# Reading an interface: a minibinder for a DUF4760 protein

The target is a DUF4760 domain-containing protein from Burkholderiaceae, possibly one domain of a longer chain.

Target sequence: MACELQSGWTTVIQASAAALSPIIAIAAGWIAWQQVRINRNKLKLDRFDKRFTVHEAAMTFVAKVATRGNVDTAEMNEFIAKTRGTRFLLSKEIADYLDEIYRNAGRLRSVSISMEALTLSDEVRQKFSDKWLELNEWFQKQLDVIPEKFSPFLSIDDM

Starting binder: DLQAKLDKLGKEFQKDIINLILDFDKEYDDSDDDDDDDELVDKLIAKIEERPDSYLDKVEAVAAQ

The two are predicted to dock like this:
């Protein structure tokens, strides 16, 4: 009688342990799914923050250049430093566009130096002034272009 | 360090632009043909617009480190 009860209890304990294994696996799977979902949302917010940082760096840089009509090397260095680390998180289109901003800033800098050279004739200086005006107008237009290019990439759902 | 490298590159770039203009002034003063003058000016403008590319590549490489 007591041996049968102990055998019955051992069977109940073993059956309970066997039933707990699939329950624990289901709970672990549910918890892992919740962790994946939470981590996915966290990654979307982290990517949005990094993409927004690049957008702000581009807007800040272009606004400075468009307002002043020139650019110095420290400003160009700051721009590339702020945008370089996240270029791989952006589309090729945005990366090429940021490179275009960077290259046009270099051209504006070189044209600005040339316009200020005292040795140039008025005719040559006028040609550089025409190039300067073209570049400055390009930068002023980018204040409207940047928000439109970044708009699809600042959505959390697209992360 | 990094800032010192970037400052050196910026100063070399400005010096390079000024030297292009000085070399142009020598050739421009020696030219006595109006067609040659226009070609010299066009070459200068192309050099001035293209010269920053190598500087910018160097800055980007330094910033990547």
């Amino acid at each position: 009688m007591a041996c049968e009860l102990q055998s019955g209890w051992t069977t109940v304990i073993q059956a309970s342990a066997a039933a707990l294994s699939p329950i624990i696996a289901i709970a672990a799977g549910w918890i892992a799914w919740q962790q994946v979902r939470i981590n996915r949302n966290k990654l979307k917010l982290d990517r949005f923050d990094k993409r927004f940082t690049v957008h702000e760096a581009a807007m800040t840089f272009v606004a400075k250049v468009a307002t002043r009509g020139n650019v110095d090397t420290a400003e160009m260095n700051e721009f590339i430093a702020k945008t370089r680390g996240t270029r791989f998180l952006l589309s090729k289109e945005i990366a090429d566009y940021l490179d275009e901003i960077y290259r046009n800033a270099g051209r504006l800098r070189s044209v600005s130096i040339s316009m200020e050279a005292l040795t140039l004739s008025d005719e040559v200086r006028q040609k550089f002034s025409d190039k300067w005006l073209e570049l400055n107008e390009w930068f002023q237009k980018q204040l409207d272009v940047i928000p439109e290019k970044f708009s699809p990439f600042l959505s959390i759902d697209d992360m | 360090d990094l800032q010192a490298k970037l400052d050196k590159l910026g100063k070399e770039f400005q010096k390079d632009i000024i030297n292009l203009i000085l070399d142009f002034d020598k050739e421009y003063d020696d030219s006595d043909d109006d067609d040659d003058d226009d070609e010299l000016v066009d070459k200068l403008i192309a050099k001035i617009e293209e010269r920053p590319d190598s500087y910018l590549d160097k800055v980007e490489a330094v910033a990547a480190q």

The site is mostly helical. It runs from target T73 to R87, along D99 to A117, through a loop at L118 to S121, and on to K131. The binder meets it with two helices. Below, residues numbered 73 or higher are the target's, and lower numbers are the binder's.

All structures and binding outcomes here are computed, and none comes from an experiment. Each round mutates the template, the best design so far, and is judged against it.

## E60->D

What happens when E60, on the binder's second helix, becomes aspartate? Predicted binding is weaker. Glutamate rests against target I80 and forms salt bridges with R87 and R103. Aspartate, one carbon shorter, pairs only with R84, and binder D53 also loses its bridge to R103. The charge is the same, so reach is the likely issue.

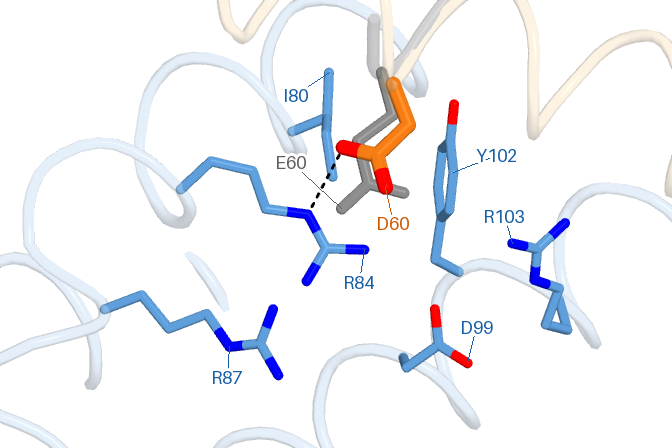
E60->D near target I80, R84, R87 and R103, with the old side chain gray, the new one orange and target residues blue. Dashes in these pictures mark polar contacts in a single prediction; the text counts only contacts that most of the models share.

## L56->F

How does a ring fare at position 56 of the same helix? L56->F is predicted to bind far more weakly. Leucine lies against target Y102 and R103. Phenylalanine keeps Y102 and reaches M76 and G106, but leaves R103, as does binder D53. The rigid ring may shift this stretch of helix.

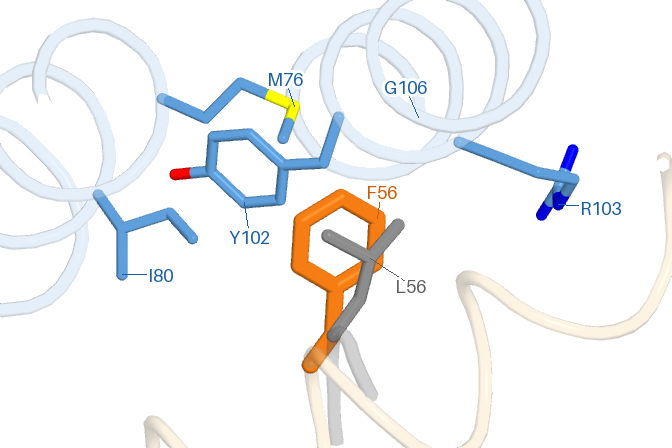
L56->F beside target M76, Y102, R103 and G106.

## V59->W

And tryptophan in place of V59, a turn further along? It is predicted to impair binding severely. Valine only grazes target N77, I80 and Y102, and the variant cannot be placed reliably on the target. Light contact need not mean room for so large a side chain.

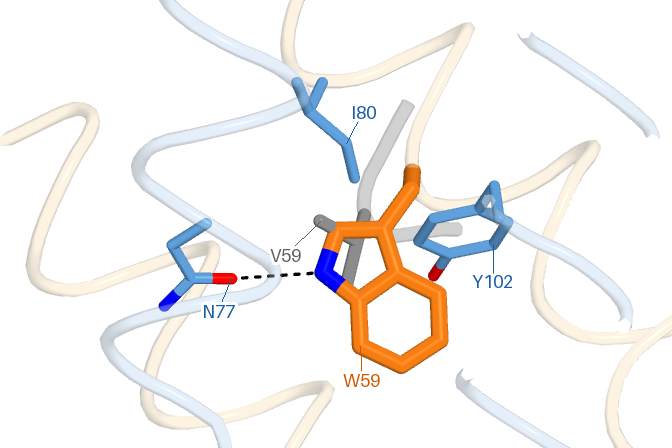
V59->W near target N77, I80 and Y102.

## D25->E/A63->I

What about lengthening D25 in the first helix and A63 in the second? The pair is predicted to strengthen binding, and it becomes the template.

D25 hardly reaches target T119, whereas E25 lies against it and forms a hydrogen bond. A63 offers a backbone hydrogen bond to R84, while I63 sets a hydrophobic side chain against I80, A81 and R84. Binder V59 also settles onto I80, although D53 and D57 lose polar links to R103. Either mutation, or both, could explain the gain.

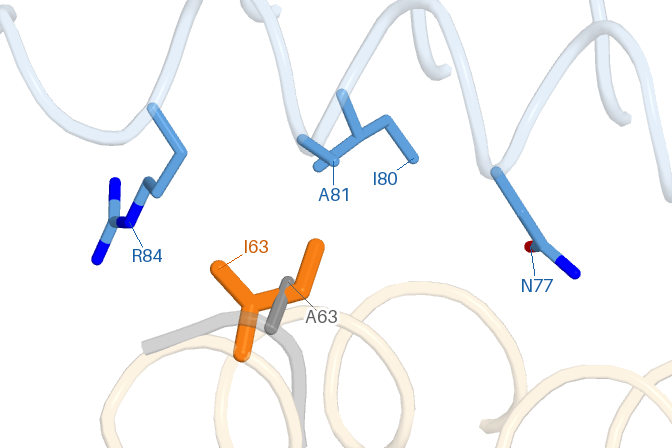
A63->I beside target N77, I80, A81 and R84.

## I18->T

Does a polar threonine at position 18 of the first helix change anything? It is predicted to be tolerated, with no clear gain, so the template stays. Isoleucine just brushes target I113, and threonine brushes I113 and A117. The position seems too peripheral for this swap to matter.

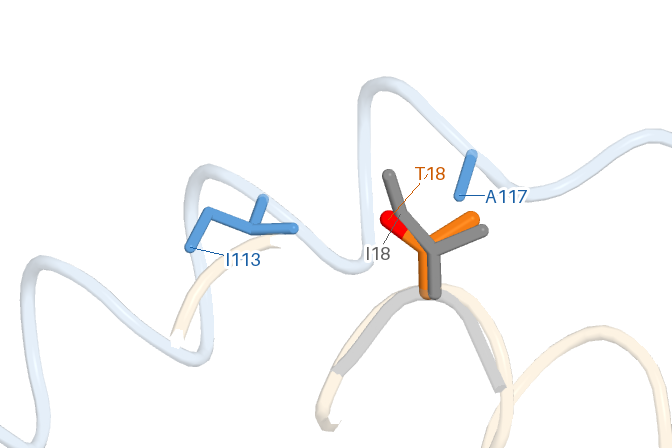
I18->T near target I113 and A117.

## I21->M/D53->P

What follows from methionine at 21 together with proline at 53? Predicted binding is much weaker, and no dependable pose emerges. In the template, I21 nestles against target S114, A117 and L120, while D53 is only just in contact with R103. Methionine may fit poorly, or a second proline next to binder P52 may distort the helix. This round cannot separate the two.

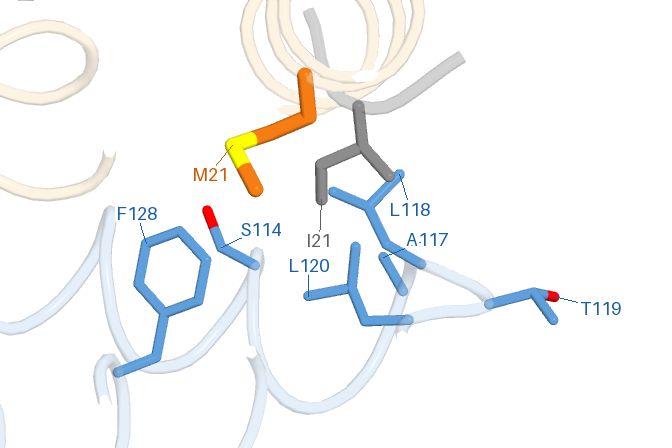
I21->M near target S114, A117 and L120.

## I21->F

How does phenylalanine alone do at 21? It is predicted to be very damaging. The ring keeps target A117 and L120 but gives up S114, and binder F24 comes away from L120. Hydrophobicity is apparently not enough, and isoleucine's compact shape probably lets the helix sit closer.

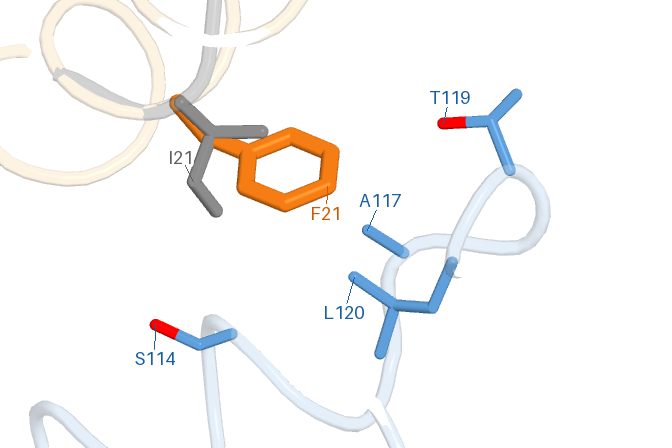
I21->F beside target S114, A117 and L120.

## I48->L/Y55->F

What of two conservative swaps in the second helix, I48->L and Y55->F? Together they are predicted to weaken binding greatly. I48 normally contacts target S110 and F128, while Y55 lies on T73 and M76 and hydrogen-bonds to N77. The variant has no trustworthy pose to show whether the altered branching, the missing hydroxyl or both are responsible.

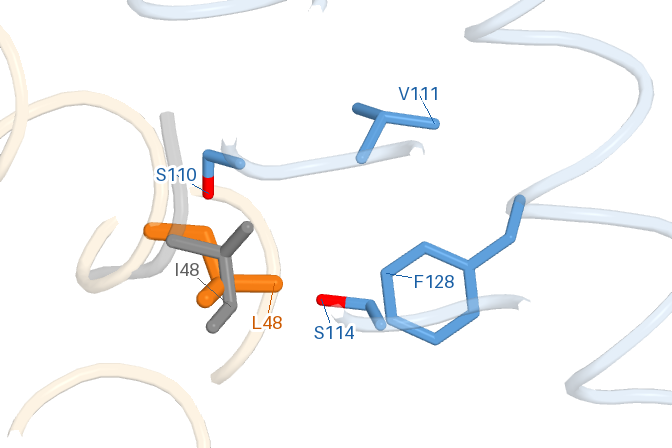
I48->L near target S110, V111 and F128.

## Y55->L

Suppose Y55 becomes leucine instead? Predicted binding is about the same, and the template is kept. Leucine trades target T73, M76 and N77 for Y102. Meanwhile binder D7 picks up a hydrogen bond to N77, and P52 meets R103 and R107. These gains may offset the losses, which include binder F13's contacts with T73 and R109.

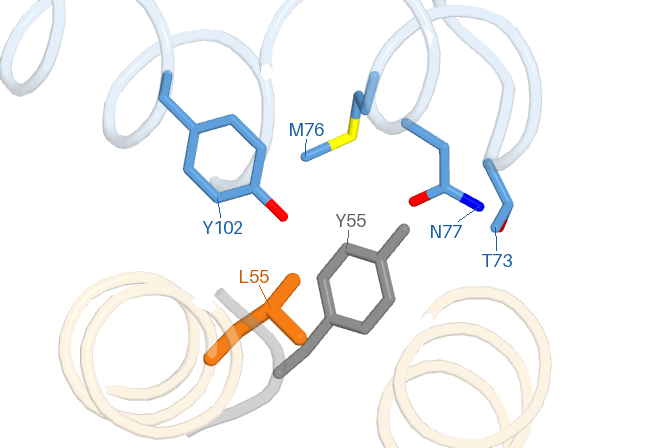
Y55->L among target T73, M76, N77 and Y102.

## L6->N

What does asparagine do at position 6, early in the first helix? The variant is predicted to bind more weakly. Leucine touches target N77 and makes a backbone hydrogen bond with it. Asparagine keeps the touch without the bond, and binder F13 leaves T73. Asparagine is a poorer helix former, which may loosen this end.

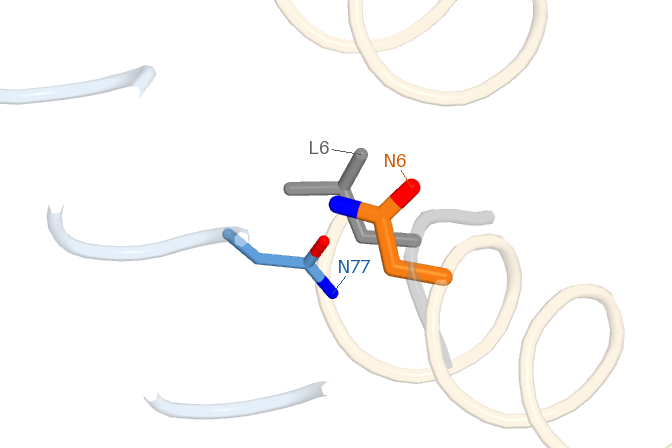
L6->N beside target N77.

## L56->M/I63->S

How do methionine at 56 and serine at 63 fare together? They are predicted to impair binding. Methionine retains leucine's partners, target Y102 and R103, but serine holds none of isoleucine's contacts with I80, A81 and R84. That lost hydrophobic cover is a plausible cause, though neither mutation is tested alone.

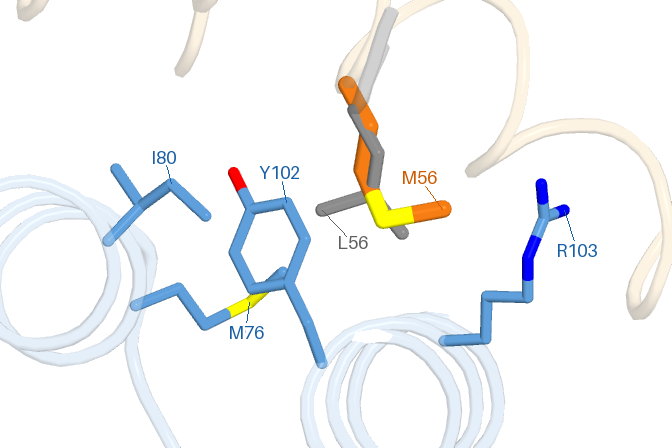
L56->M beside target Y102 and R103.

## L56->W

And tryptophan at 56? Predicted binding is far weaker. Leucine's fit against target Y102 and R103 gives way to a complex that cannot be modelled with confidence. Taken with phenylalanine, this suggests the spot is too tight for aromatic rings.

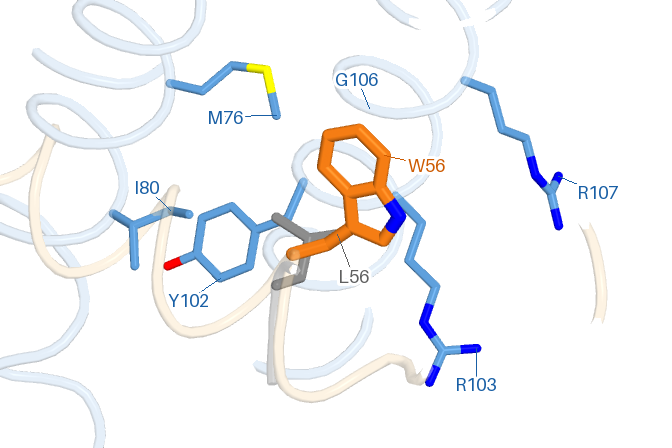
L56->W laid onto the earlier design's pose, near target M76, Y102 and R103.

## L6->Q/I17->Y

What if the first helix takes glutamine at 6 and tyrosine at 17? The pair is predicted to be severely damaging. L6 ordinarily meets target N77, and I17 sits on S110 and I113, but the variant finds no convincing pose. Tyrosine could crowd the facing helix, though glutamine may share the blame.

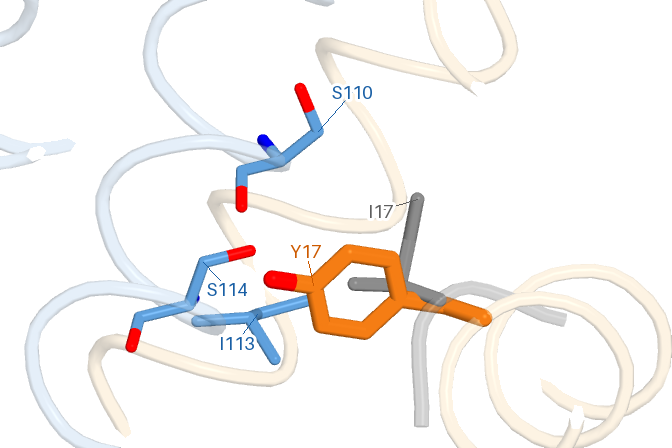
I17->Y laid onto the earlier design's pose, near target S110, I113 and S114.

## Y55->F

What does Y55->F do on its own? It is predicted to weaken binding. Phenylalanine stays on target T73 but loses M76 and the hydrogen bond to N77. Leucine also lacks that bond and is tolerated, so the hydroxyl cannot be the whole story. Perhaps the ring pays the cost without finding leucine's alternative contact with Y102.

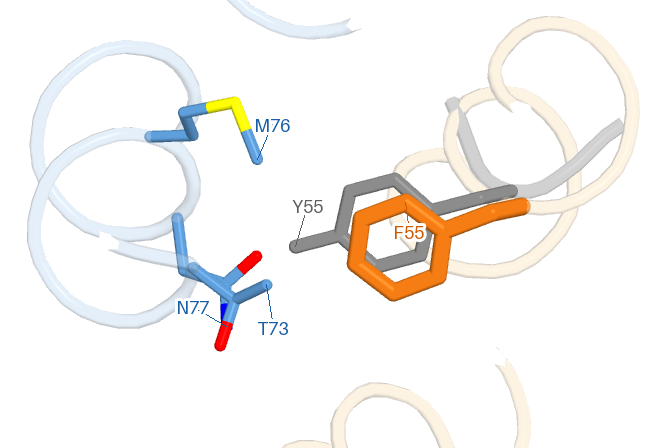
Y55->F beside target T73, M76 and N77.

## I48->L

And I48->L by itself? This variant is predicted to bind much more weakly, enough to account for the earlier double mutant's result. Leucine keeps target F128 and the backbone hydrogen bond to S110, but no longer packs against that serine. Binder F13 also loses S110, and I45 loses K127. Moving one branch point seems to unsettle both helices.

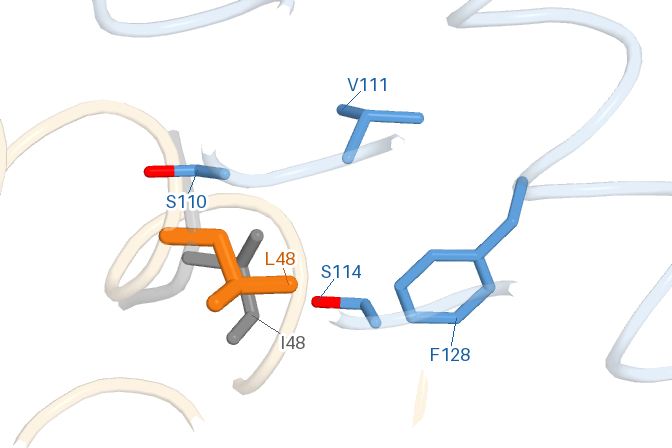
I48->L beside target S110 and F128.

## E49->R

What comes of reversing the charge at 49, in the second helix? E49->R is predicted to impair binding heavily. Glutamate lies against target K131 and forms a salt bridge with it, while the arginine variant yields no reliable pose. A positive charge is probably repelled by K131 and nearby R107.

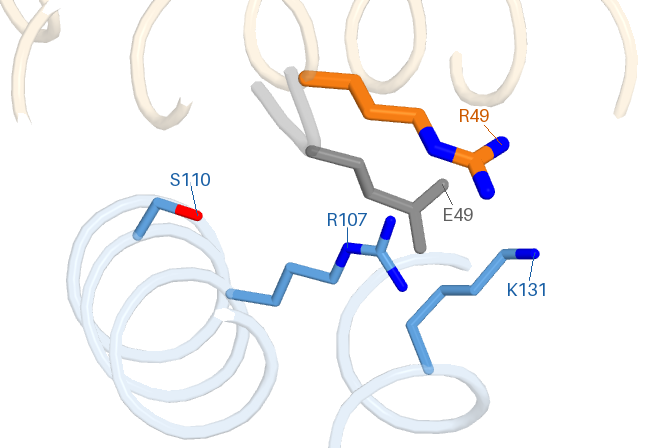
E49->R laid onto the earlier design's pose, near target R107 and K131.

## Q14->H/F24->V

How does the first helix respond to histidine at 14 and valine at 24? Predicted binding is weaker. Histidine keeps glutamine's contact with target I113 but not its hydrogen bond to R109. Valine makes no lasting contact where phenylalanine reached L120, and binder I21 loses A117. Either mutation could be responsible.

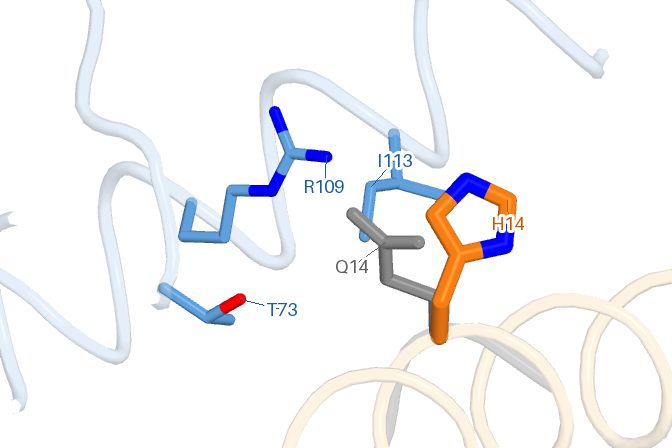
Q14->H beside target R109 and I113.

## P52->A

What happens when P52, in the second helix, becomes alanine? The variant is predicted to bind more tightly and takes over as the template.

Proline sits against target G106 and S110, whereas alanine contacts R107. Elsewhere, binder F13 moves from T73 to I113, and E25 gains L118 and a hydrogen bond to L120's backbone. There are losses too, including I48's backbone bond to S110. Alanine restores the backbone NH that proline lacks, so a more regular helix may seat the whole binder better.

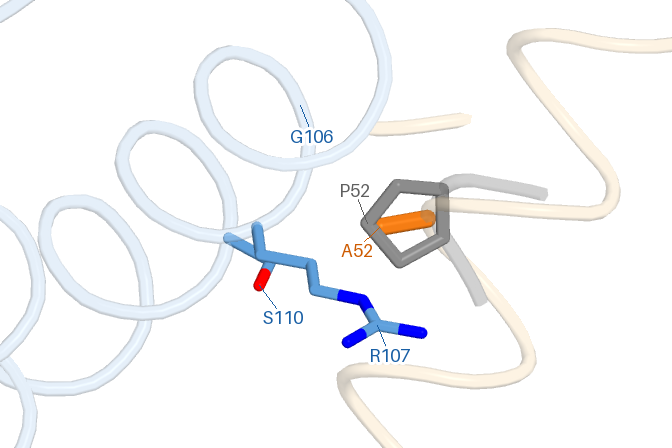
P52->A beside target G106, R107 and S110.

## E60->Q

What if E60 becomes neutral glutamine? Predicted binding is essentially unchanged, and the template stands. Glutamine still lies against target I80 and Y102. It gives up salt bridges to R84, R87 and R103, but also escapes the like charge of D99, and these effects may cancel. Alongside the aspartate result on an earlier template, this suggests length matters more than charge here.

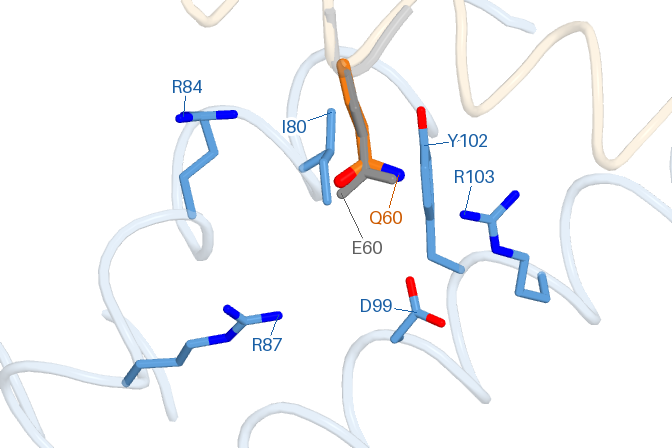
E60->Q among target I80, R84, R87, D99, Y102 and R103.

## The resulting design

The best design carries D25->E/P52->A/A63->I. It is predicted to bind far more tightly than the starting binder, and its interface is modelled with confidence.

Final binder: DLQAKLDKLGKEFQKDIINLILDFEKEYDDSDDDDDDDELVDKLIAKIEERADSYLDKVEAVIAQ

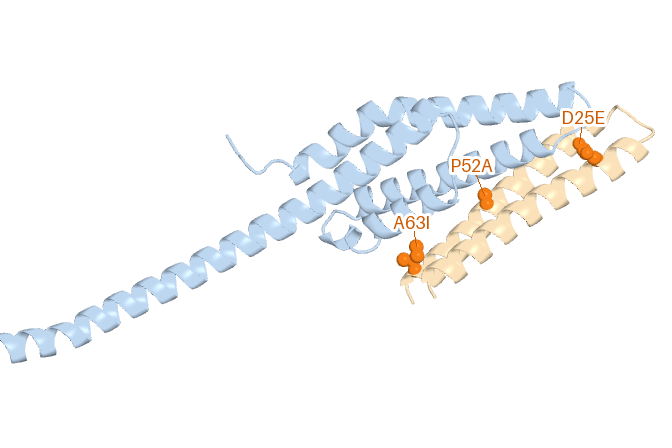
The final complex, with the target pale blue, the binder pale orange and side chains that differ from the start as orange spheres.

## What this target wants

The predictions favor a closely fitted hydrophobic face. Binder I21 belongs by target S114 and A117, I48 by S110 and F128, and L56 by Y102 and R103. F13, I17, F24, V41, L44 and I45 complete that face in the model, though they are not tested individually.

Around it, the predictions favor glutamate at 49 opposite target K131, a side chain of glutamate or glutamine length at 60, leucine over asparagine at 6, and alanine over proline at 52. E25 at the target's loop and I63 near A81 are favored as a pair. Position 18 accepts threonine, and 55 accepts tyrosine or leucine but does less well with phenylalanine.

The changes to avoid, on these predictions, are phenylalanine at 21, large rings at 56 or 59, a positive charge at 49, a shortened acid at 60, and even the seemingly mild swap of isoleucine for leucine at 48.